Side-chain preferences of a minibinder against Roseobacter DNA polymerase III subunit gamma/tau

A lone histidine, set among arginines, marks one side of the binding site on DNA polymerase III subunit gamma/tau from Roseobacter. The rest of the site is largely helical, with leucines flanked by further arginines. The binder is an 89-residue minibinder of three helices. All structures and effects on binding described here are computed, and none is measured.

Target sequence: MKFSTQEVMAVPIQQAFDLLTEFSELEQAARRRGAQIQRLDALDGPAVGMQWMAVFVHRNRGRRVEVLLTELIAPHVIGVDFTSQGIKGQSRVELLALSPQRTRVMVSLEMRPGTLAARLLLQSLKIAKARLTERYKARVAQYLKELELKAEWQRPGED

Starting binder sequence: EEEEEEEEFEEIIKDFTKEELEEGKEELREHFVDEEEYFRDMYFELKELAEETGDPEAEEDAEFYKPIAKSYKKLYKKRVKQLKELLKQ

A model of the two together, with the target as the first chain:
Amino acid sequence: MKFSTQEVMAVPIQQAFDLLTEFSELEQAARRRGAQIQRLDALDGPAVGMQWMAVFVHRNRGRRVEVLLTELIAPHVIGVDFTSQGIKGQSRVELLALSPQRTRVMVSLEMRPGTLAARLLLQSLKIAKARLTERYKARVAQYLKELELKAEWQRPGED
Amino acid sequence: EEEEEEEEFEEIIKDFTKEELEEGKEELREHFVDEEEYFRDMYFELKELAEETGDPEAEEDAEFYKPIAKSYKKLYKKRVKQLKELLKQ
């Protein structure tokens, strides 16, 4: 099962990459949405091999997602692998400079079930794929807009 | 279509041994209560919140969970029954 979307950020490509790799900010964003986030590595700064355990709790039940940073090719590529409940997946962000001040951000997500139970669970989700796609696009667009606004507040020399 | 879903199921089970089908059946049974209950509970909680507050975002979220919960309930019952029949042989 695959999802993809693209947006344009009104920032230079290196700034877009830096914003998207501020992983401490991503961790805080996830916590605000109710996730329990733990770093599973001791790496300092953005680097391949960074690893997270995310737990989403509802009514004394936890859903665990493990995330591994697998690609970090400045300023063009950010890739992660994730695993949850017998589903393995990959998310990838690709950046393309459209101009000195505009960057296209292409985001993709692929889920690959490995177990029988995971394959049957994903079969159940196919009915909702159109709604899942629409929600995916909206969440990415909203997040990238938030990063754009953050970039405006960080600009030095504002009058 | 239901025919495409059944063809996909038949292709899926071909990739697994009898032992793996037994393990998958038990795993699905153990998780069905958790997964279907989760999505069903989320739907009703958000639906109640939408009725109490008039919040359109809560209504949209409830309508997001509803079809997923229905799909899990329907396919789970069907797949467990099919696997039980296969494994009786």

In the starting model, binder helix 1 lies along target R119, L120 and Q123. Helix 2 reaches from target A117 to H58 and its neighbours R59, R61 and R63, while helix 3 follows the target from L116 to R135. Every substitution is made in the binder, and each design is built on and compared with the current lead, the best design up to that point.

Design 1. E45->Y + D61->Y replaces two acidic residues that form salt bridges with target R59 and R135, respectively. Predicted binding is down against the starting binder, which remains the lead. The variant cannot be placed on the target with confidence, so its contacts are unknown. Lost charge pairing is a plausible cause, although the two substitutions cannot be judged separately.

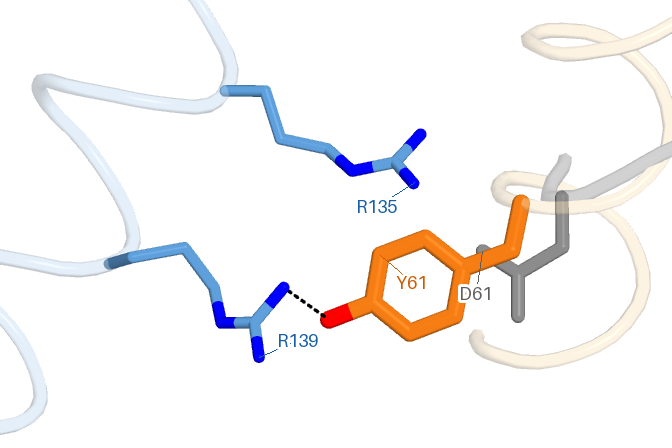
D61->Y near target R135 and R139, with the old side chain in gray, the new one in orange and target residues in blue. The close-ups each come from a single predicted structure, whose polar contacts are dashed; some don't hold up in repeat predictions, and the text doesn't count them.

Design 2. F9->N puts a small amide in helix 1, where the phenylalanine rests against target L120. For this binder, the substitution is predicted to hinder binding, and it is set aside. No reliable arrangement of the complex emerges, but a polar group is probably a poor replacement for a ring beside a leucine.

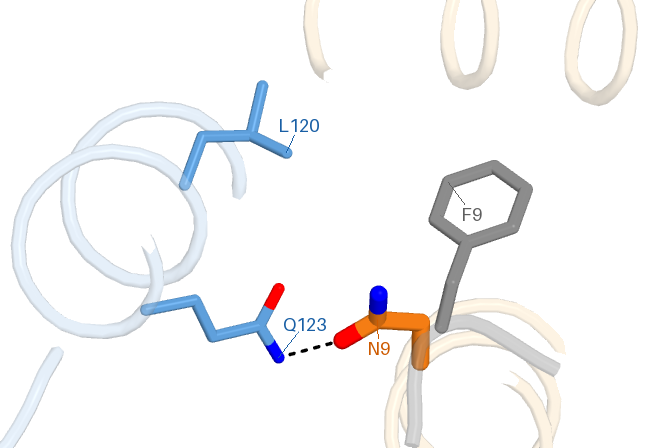
F9->N with target L120 and Q123.

Design 3. F9->M exchanges the same ring, in contact with target L120, for a flexible nonpolar chain. The variant is dropped, as it is expected to bind worse. Its placement is again uncertain, though the result suggests that hydrophobicity alone is insufficient here.

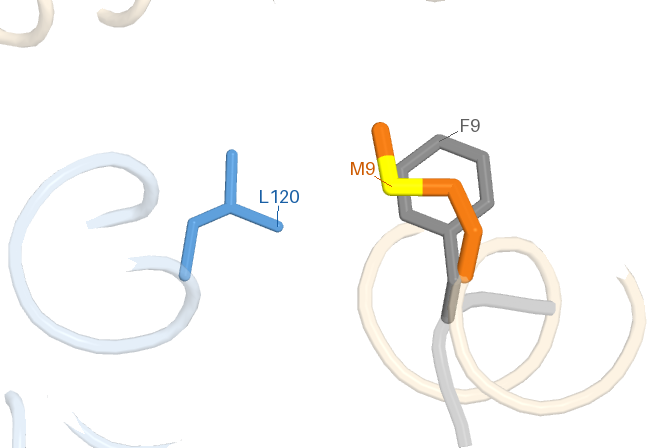
F9->M beside target L120.

Design 4. E35->V removes a helix 2 glutamate that forms a salt bridge with target R63 and a hydrogen bond with target Q85. This variant is predicted to bind more tightly than the current lead and replaces it. The valine packs against target L121, and binder H31 gains contacts with target Q85 and A117, while binder E45 loses its bridge to target R59. Covering a leucine may be worth more than the polar contacts given up, for which water competes.

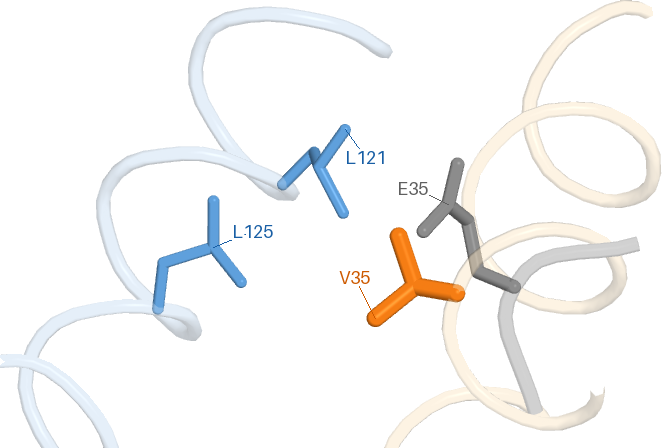
E35->V with target L121 and L125, the earlier binder superimposed on the new pose.

Design 5. Y72->L alters a helix 3 tyrosine that lies against target S124, L125 and I127 and hydrogen-bonds to the backbone of the first two. Computed binding is up, and the substitution is carried forward. The leucine touches only target L125, while binder L21 and D34 gain contacts with target L116 and R61, respectively. The smaller side chain may let the helices settle more favourably, since the local contacts alone do not explain the gain.

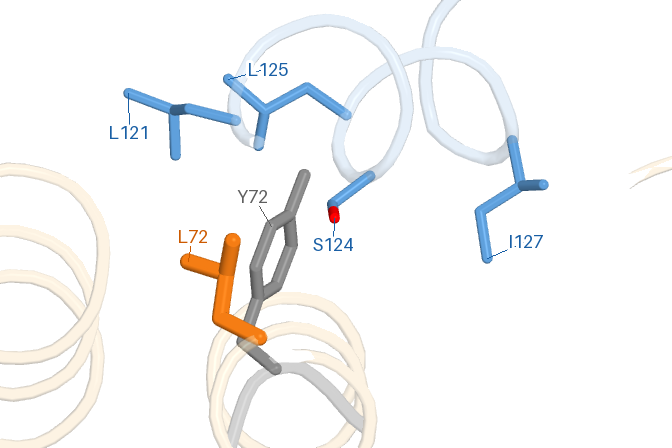
Y72->L among target L121, S124, L125 and I127.

Design 6. F16->M + H31->F + S71->N + L75->I changes a loop and two helices. In the lead, F16 rests on target T115, L116 and R119, and H31 contacts target A117, A118, L121 and Q85, bonding to the backbone of the last. S71 grazes target S124 and I127, and L75 meets S124. Together the substitutions are predicted to help binding, and all are kept. The binder shifts, setting F31 against target A117, L120 and L121, and I75 against target L120, Q123 and S124. N71 hydrogen-bonds to the target S124 backbone and contacts I127, whereas M16 only brushes target L116. Fuller coverage of the leucine patch is a likely reason, but no single substitution can be credited.

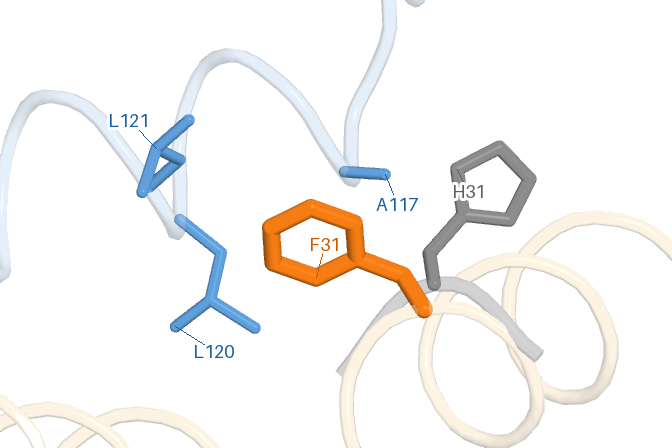
H31->F with target A117, L120 and L121, the earlier binder superimposed on the new pose.

Design 7. E57->N + F64->M changes a helix 3 glutamate with no lasting target contact and a phenylalanine that lies on target A128, R131, L132 and R135. The variant is retained, with better predicted binding. N57 skims both arginines, and M64 keeps the ring's contacts except R135, against which binder D61 now packs. A flexible methionine may leave more room for that pairing, although its contribution is not isolated.

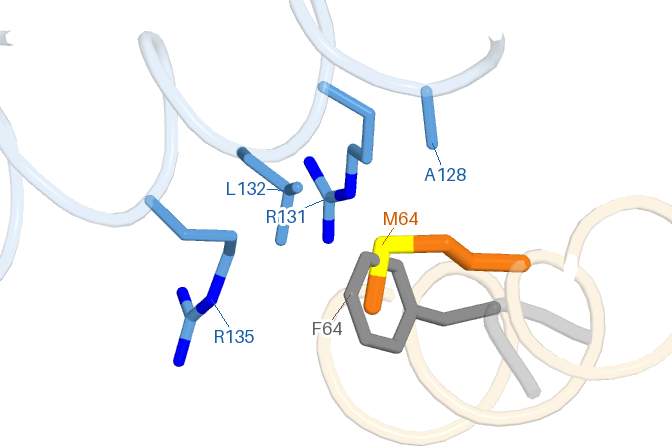
F64->M with target A128, R131, L132 and R135.

Design 8. D34->R reverses the charge of a helix 2 residue paired with target R63. This variant is predicted to bind about as tightly as the current lead, which stands. The arginine finds no steady partner, and binder Y38 leaves target H58. The original salt bridge apparently contributes little.

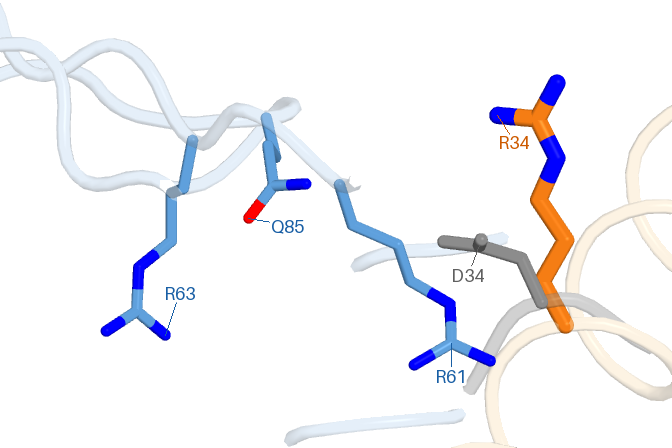
D34->R near target R61, R63 and Q85.

Design 9. F9->I introduces a branched aliphatic residue where the helix 1 ring now contacts target L116. Predicted binding is sharply down, and the lead is unchanged. The isoleucine scarcely reaches target R119 and Q123, and binder E2 and E5 lose contacts in that same region. Taken with the asparagine and methionine results, this suggests that the size and flat shape of phenylalanine help to seat helix 1.

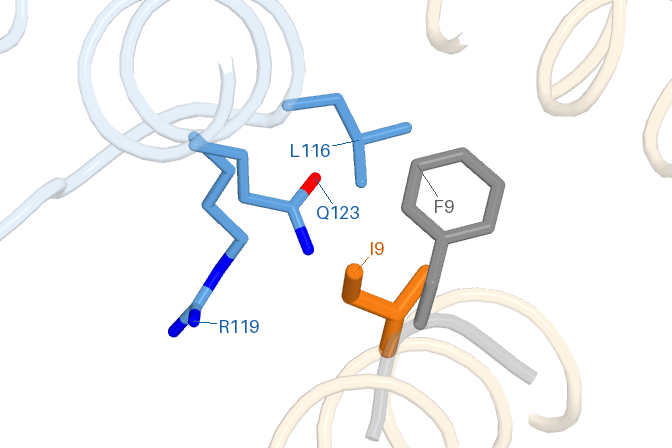
F9->I with target L116, R119 and Q123.

Design 10. D61->W replaces the helix 3 aspartate that bridges to target R131 and R135. The substitution is expected to hinder binding and is not adopted. Tryptophan lies against target L132 and R135 but cannot form salt bridges. The arginines seem to prefer a carboxylate to an aromatic ring, consistent with the tyrosine in design 1.

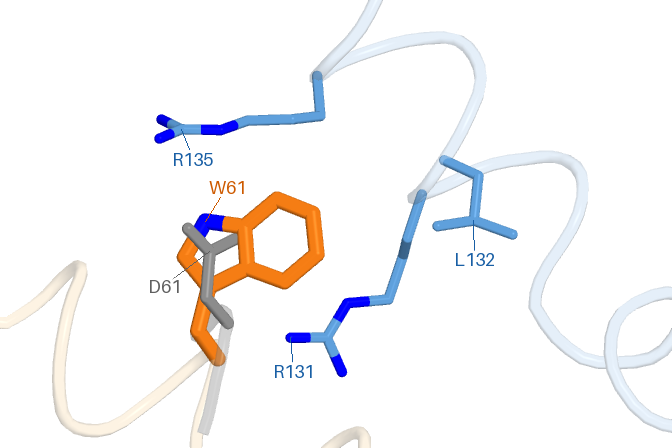
D61->W with target R131, L132 and R135.

Design 11. Y38->R exchanges a helix 2 tyrosine that rests on target H58. The variant shows neither gain nor loss in predicted binding, so the tyrosine stays. The arginine packs against target R61, close to the like charges of R61 and R63. Arginine side chains can stack, and the new packing may offset the repulsion.

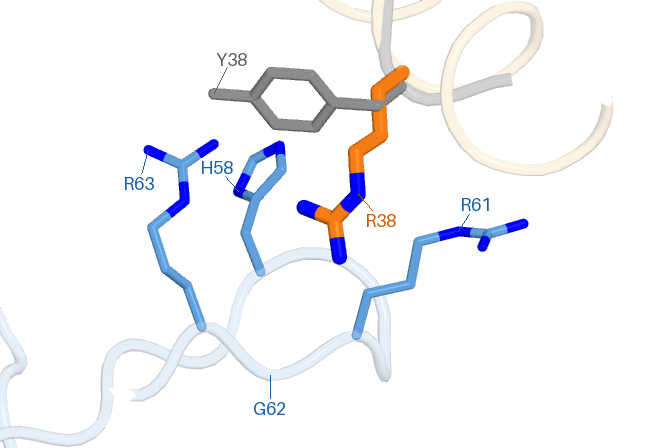
Y38->R near target H58, R61 and R63.

Design 12. E5->M + E60->K + P67->A affects helices 1 and 3. E5 pairs with target R119 and lies against Q123, E60 pairs with target R131, and P67 grazes target I127. This variant is predicted to bind more tightly and becomes the current lead. M5 keeps the Q123 contact, K60 lies against R131 despite their like charges, and A67 remains peripheral. Binder M16 and F39 now pack against target L116 and L121, respectively. Removing a proline may regularise helix 3, but the contacts do not reveal which substitution outweighs the lost salt bridges.

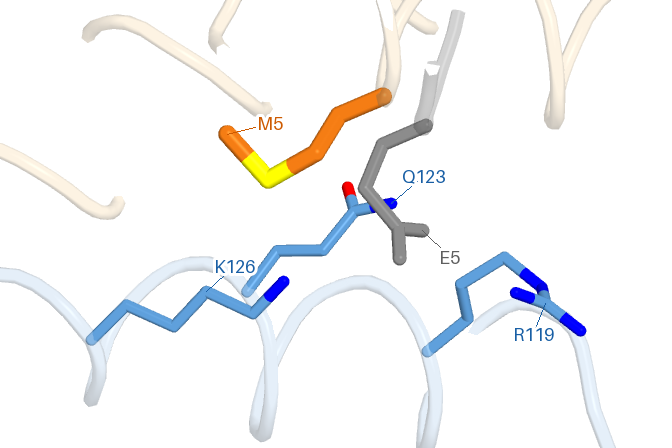
E5->M with target R119, Q123 and K126.

Design 13. I12->L + M16->L + M42->F + Y65->D changes residues that touch, in order, target R119, L116, H58 and, faintly, R135. Computed binding is down against the current lead, and none is kept. Both leucines preserve the earlier contacts, F42 moves to target R135, and D65 pairs with target R131. The binder shifts, and its E27 loses hydrogen bonds to the backbone of target L116 and A117. That rearrangement may account for the decline, though it cannot be traced to one substitution.

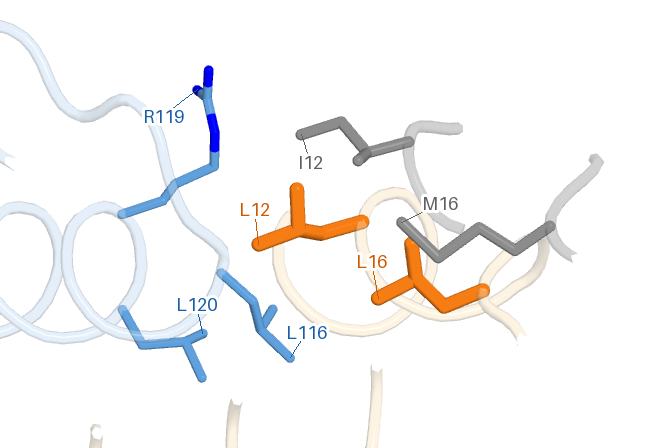
I12->L + M16->L with target L116, R119 and L120.

Design 14. E27->K + L28->Y + N71->T affects helices 2 and 3. E27 bonds to the backbone of target L116 and A117, L28 covers those residues and L120, and N71 bonds to the target S124 backbone beside I127. The combination is predicted to hinder binding severely and is rejected. In a displaced pose, K27 hardly reaches target A117, Y28 lies on target A117, L120 and L121, and T71 keeps only the I127 contact. Binder F31 also leaves target L120. Lost backbone hydrogen bonds and crowding by the tyrosine could both contribute.

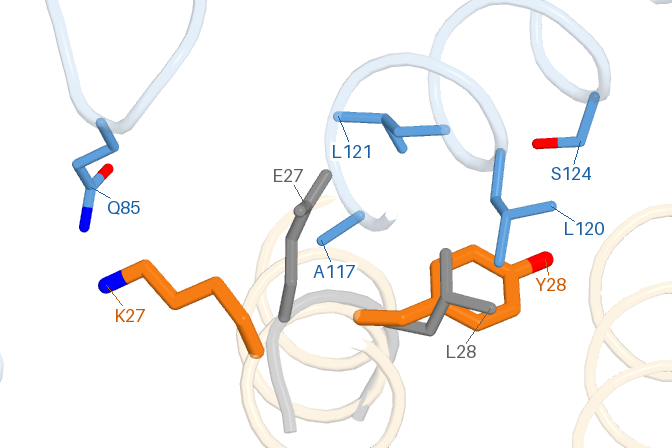
E27->K + L28->Y with target A117, L120 and L121, the earlier binder superimposed on the new pose.

Design 15. Y76->Q removes a helix 3 ring that sits against target L120. The variant is dropped, with far worse predicted binding. Glutamine makes no persistent target contact, binder F31 loses target L120, and binder E27 loses its backbone hydrogen bonds. The tyrosine probably supports a larger packing arrangement around this leucine.

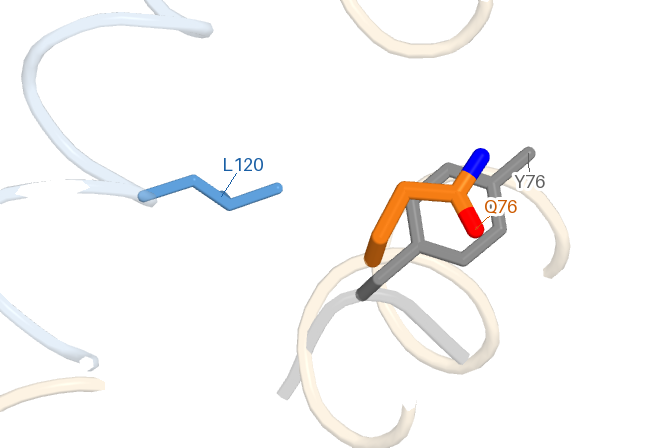
Y76->Q beside target L120.

Design 16. E37->R reverses a helix 2 charge that pairs with target R61. Modelled binding is about as tight as that of the current lead, which is retained. The new arginine sits near R61 without evident penalty, perhaps because solvent screens charges at this edge.

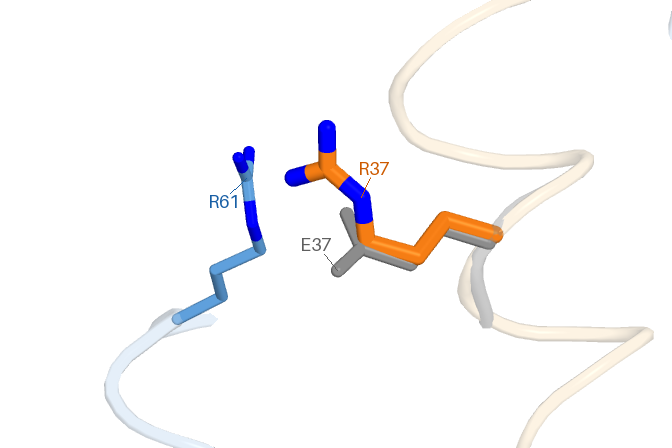
E37->R beside target R61.

Design 17. I75->F enlarges a helix 3 residue in contact with target L120, Q123 and S124. Predicted binding is flat, and the isoleucine stays. The ring touches only Q123, while binder I13 gains a contact with target L116, so small losses and gains may cancel.

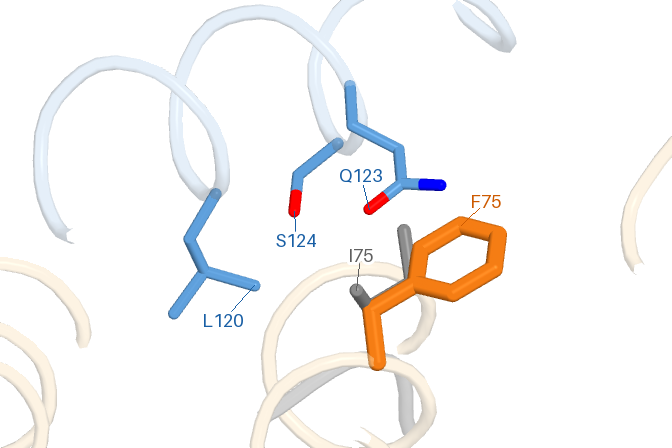
I75->F with target L120, Q123 and S124.

The best binder overall is design 12, which has a confidently modelled interface and is predicted to bind far better than the start. It carries E5->M + F16->M + H31->F + E35->V + E57->N + E60->K + F64->M + P67->A + S71->N + Y72->L + L75->I.

Final binder sequence: EEEEMEEEFEEIIKDMTKEELEEGKEELREFFVDVEEYFRDMYFELKELAEETGDPNAEKDAEMYKAIAKNLKKIYKKRVKQLKELLKQ

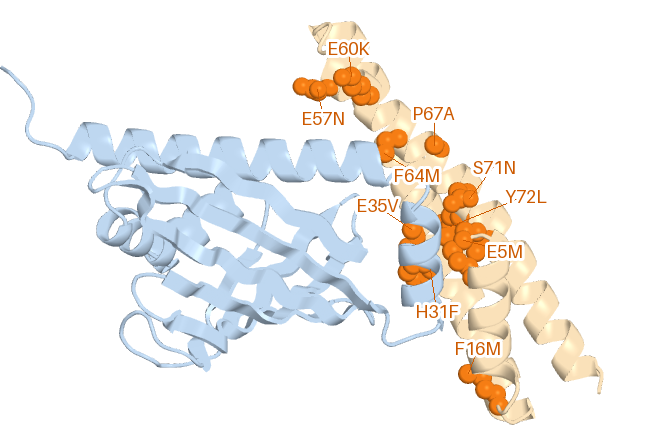
The final complex, with the target in pale blue, the binder in pale orange and side chains that differ from the start as orange spheres.

The predictions favour, above all, nonpolar coverage of target L116, A117, L120, L121 and L125. The clearest evidence supports aromatic rings at binder positions 9 and 76, valine at 35 and leucine at 72. Binder L28, F31, F39, I68 and I75 complete this surface, with M64 extending it to target L132, and position 75 also accepts phenylalanine.

Among polar contacts, the predictions favour aspartate at binder position 61, facing target R131 and R135. Hydrogen bonds from binder E27 and N71 to the target backbone also appear useful, although neither position is tested alone. Binder D41 and E45 pair with target R59, whereas nearby binder positions 34, 37 and 38 each tolerate arginine without benefit. The changes to avoid are smaller or non-aromatic residues at 9 and 76, an aromatic residue at 61, and combinations that draw binder E27 away from the target backbone.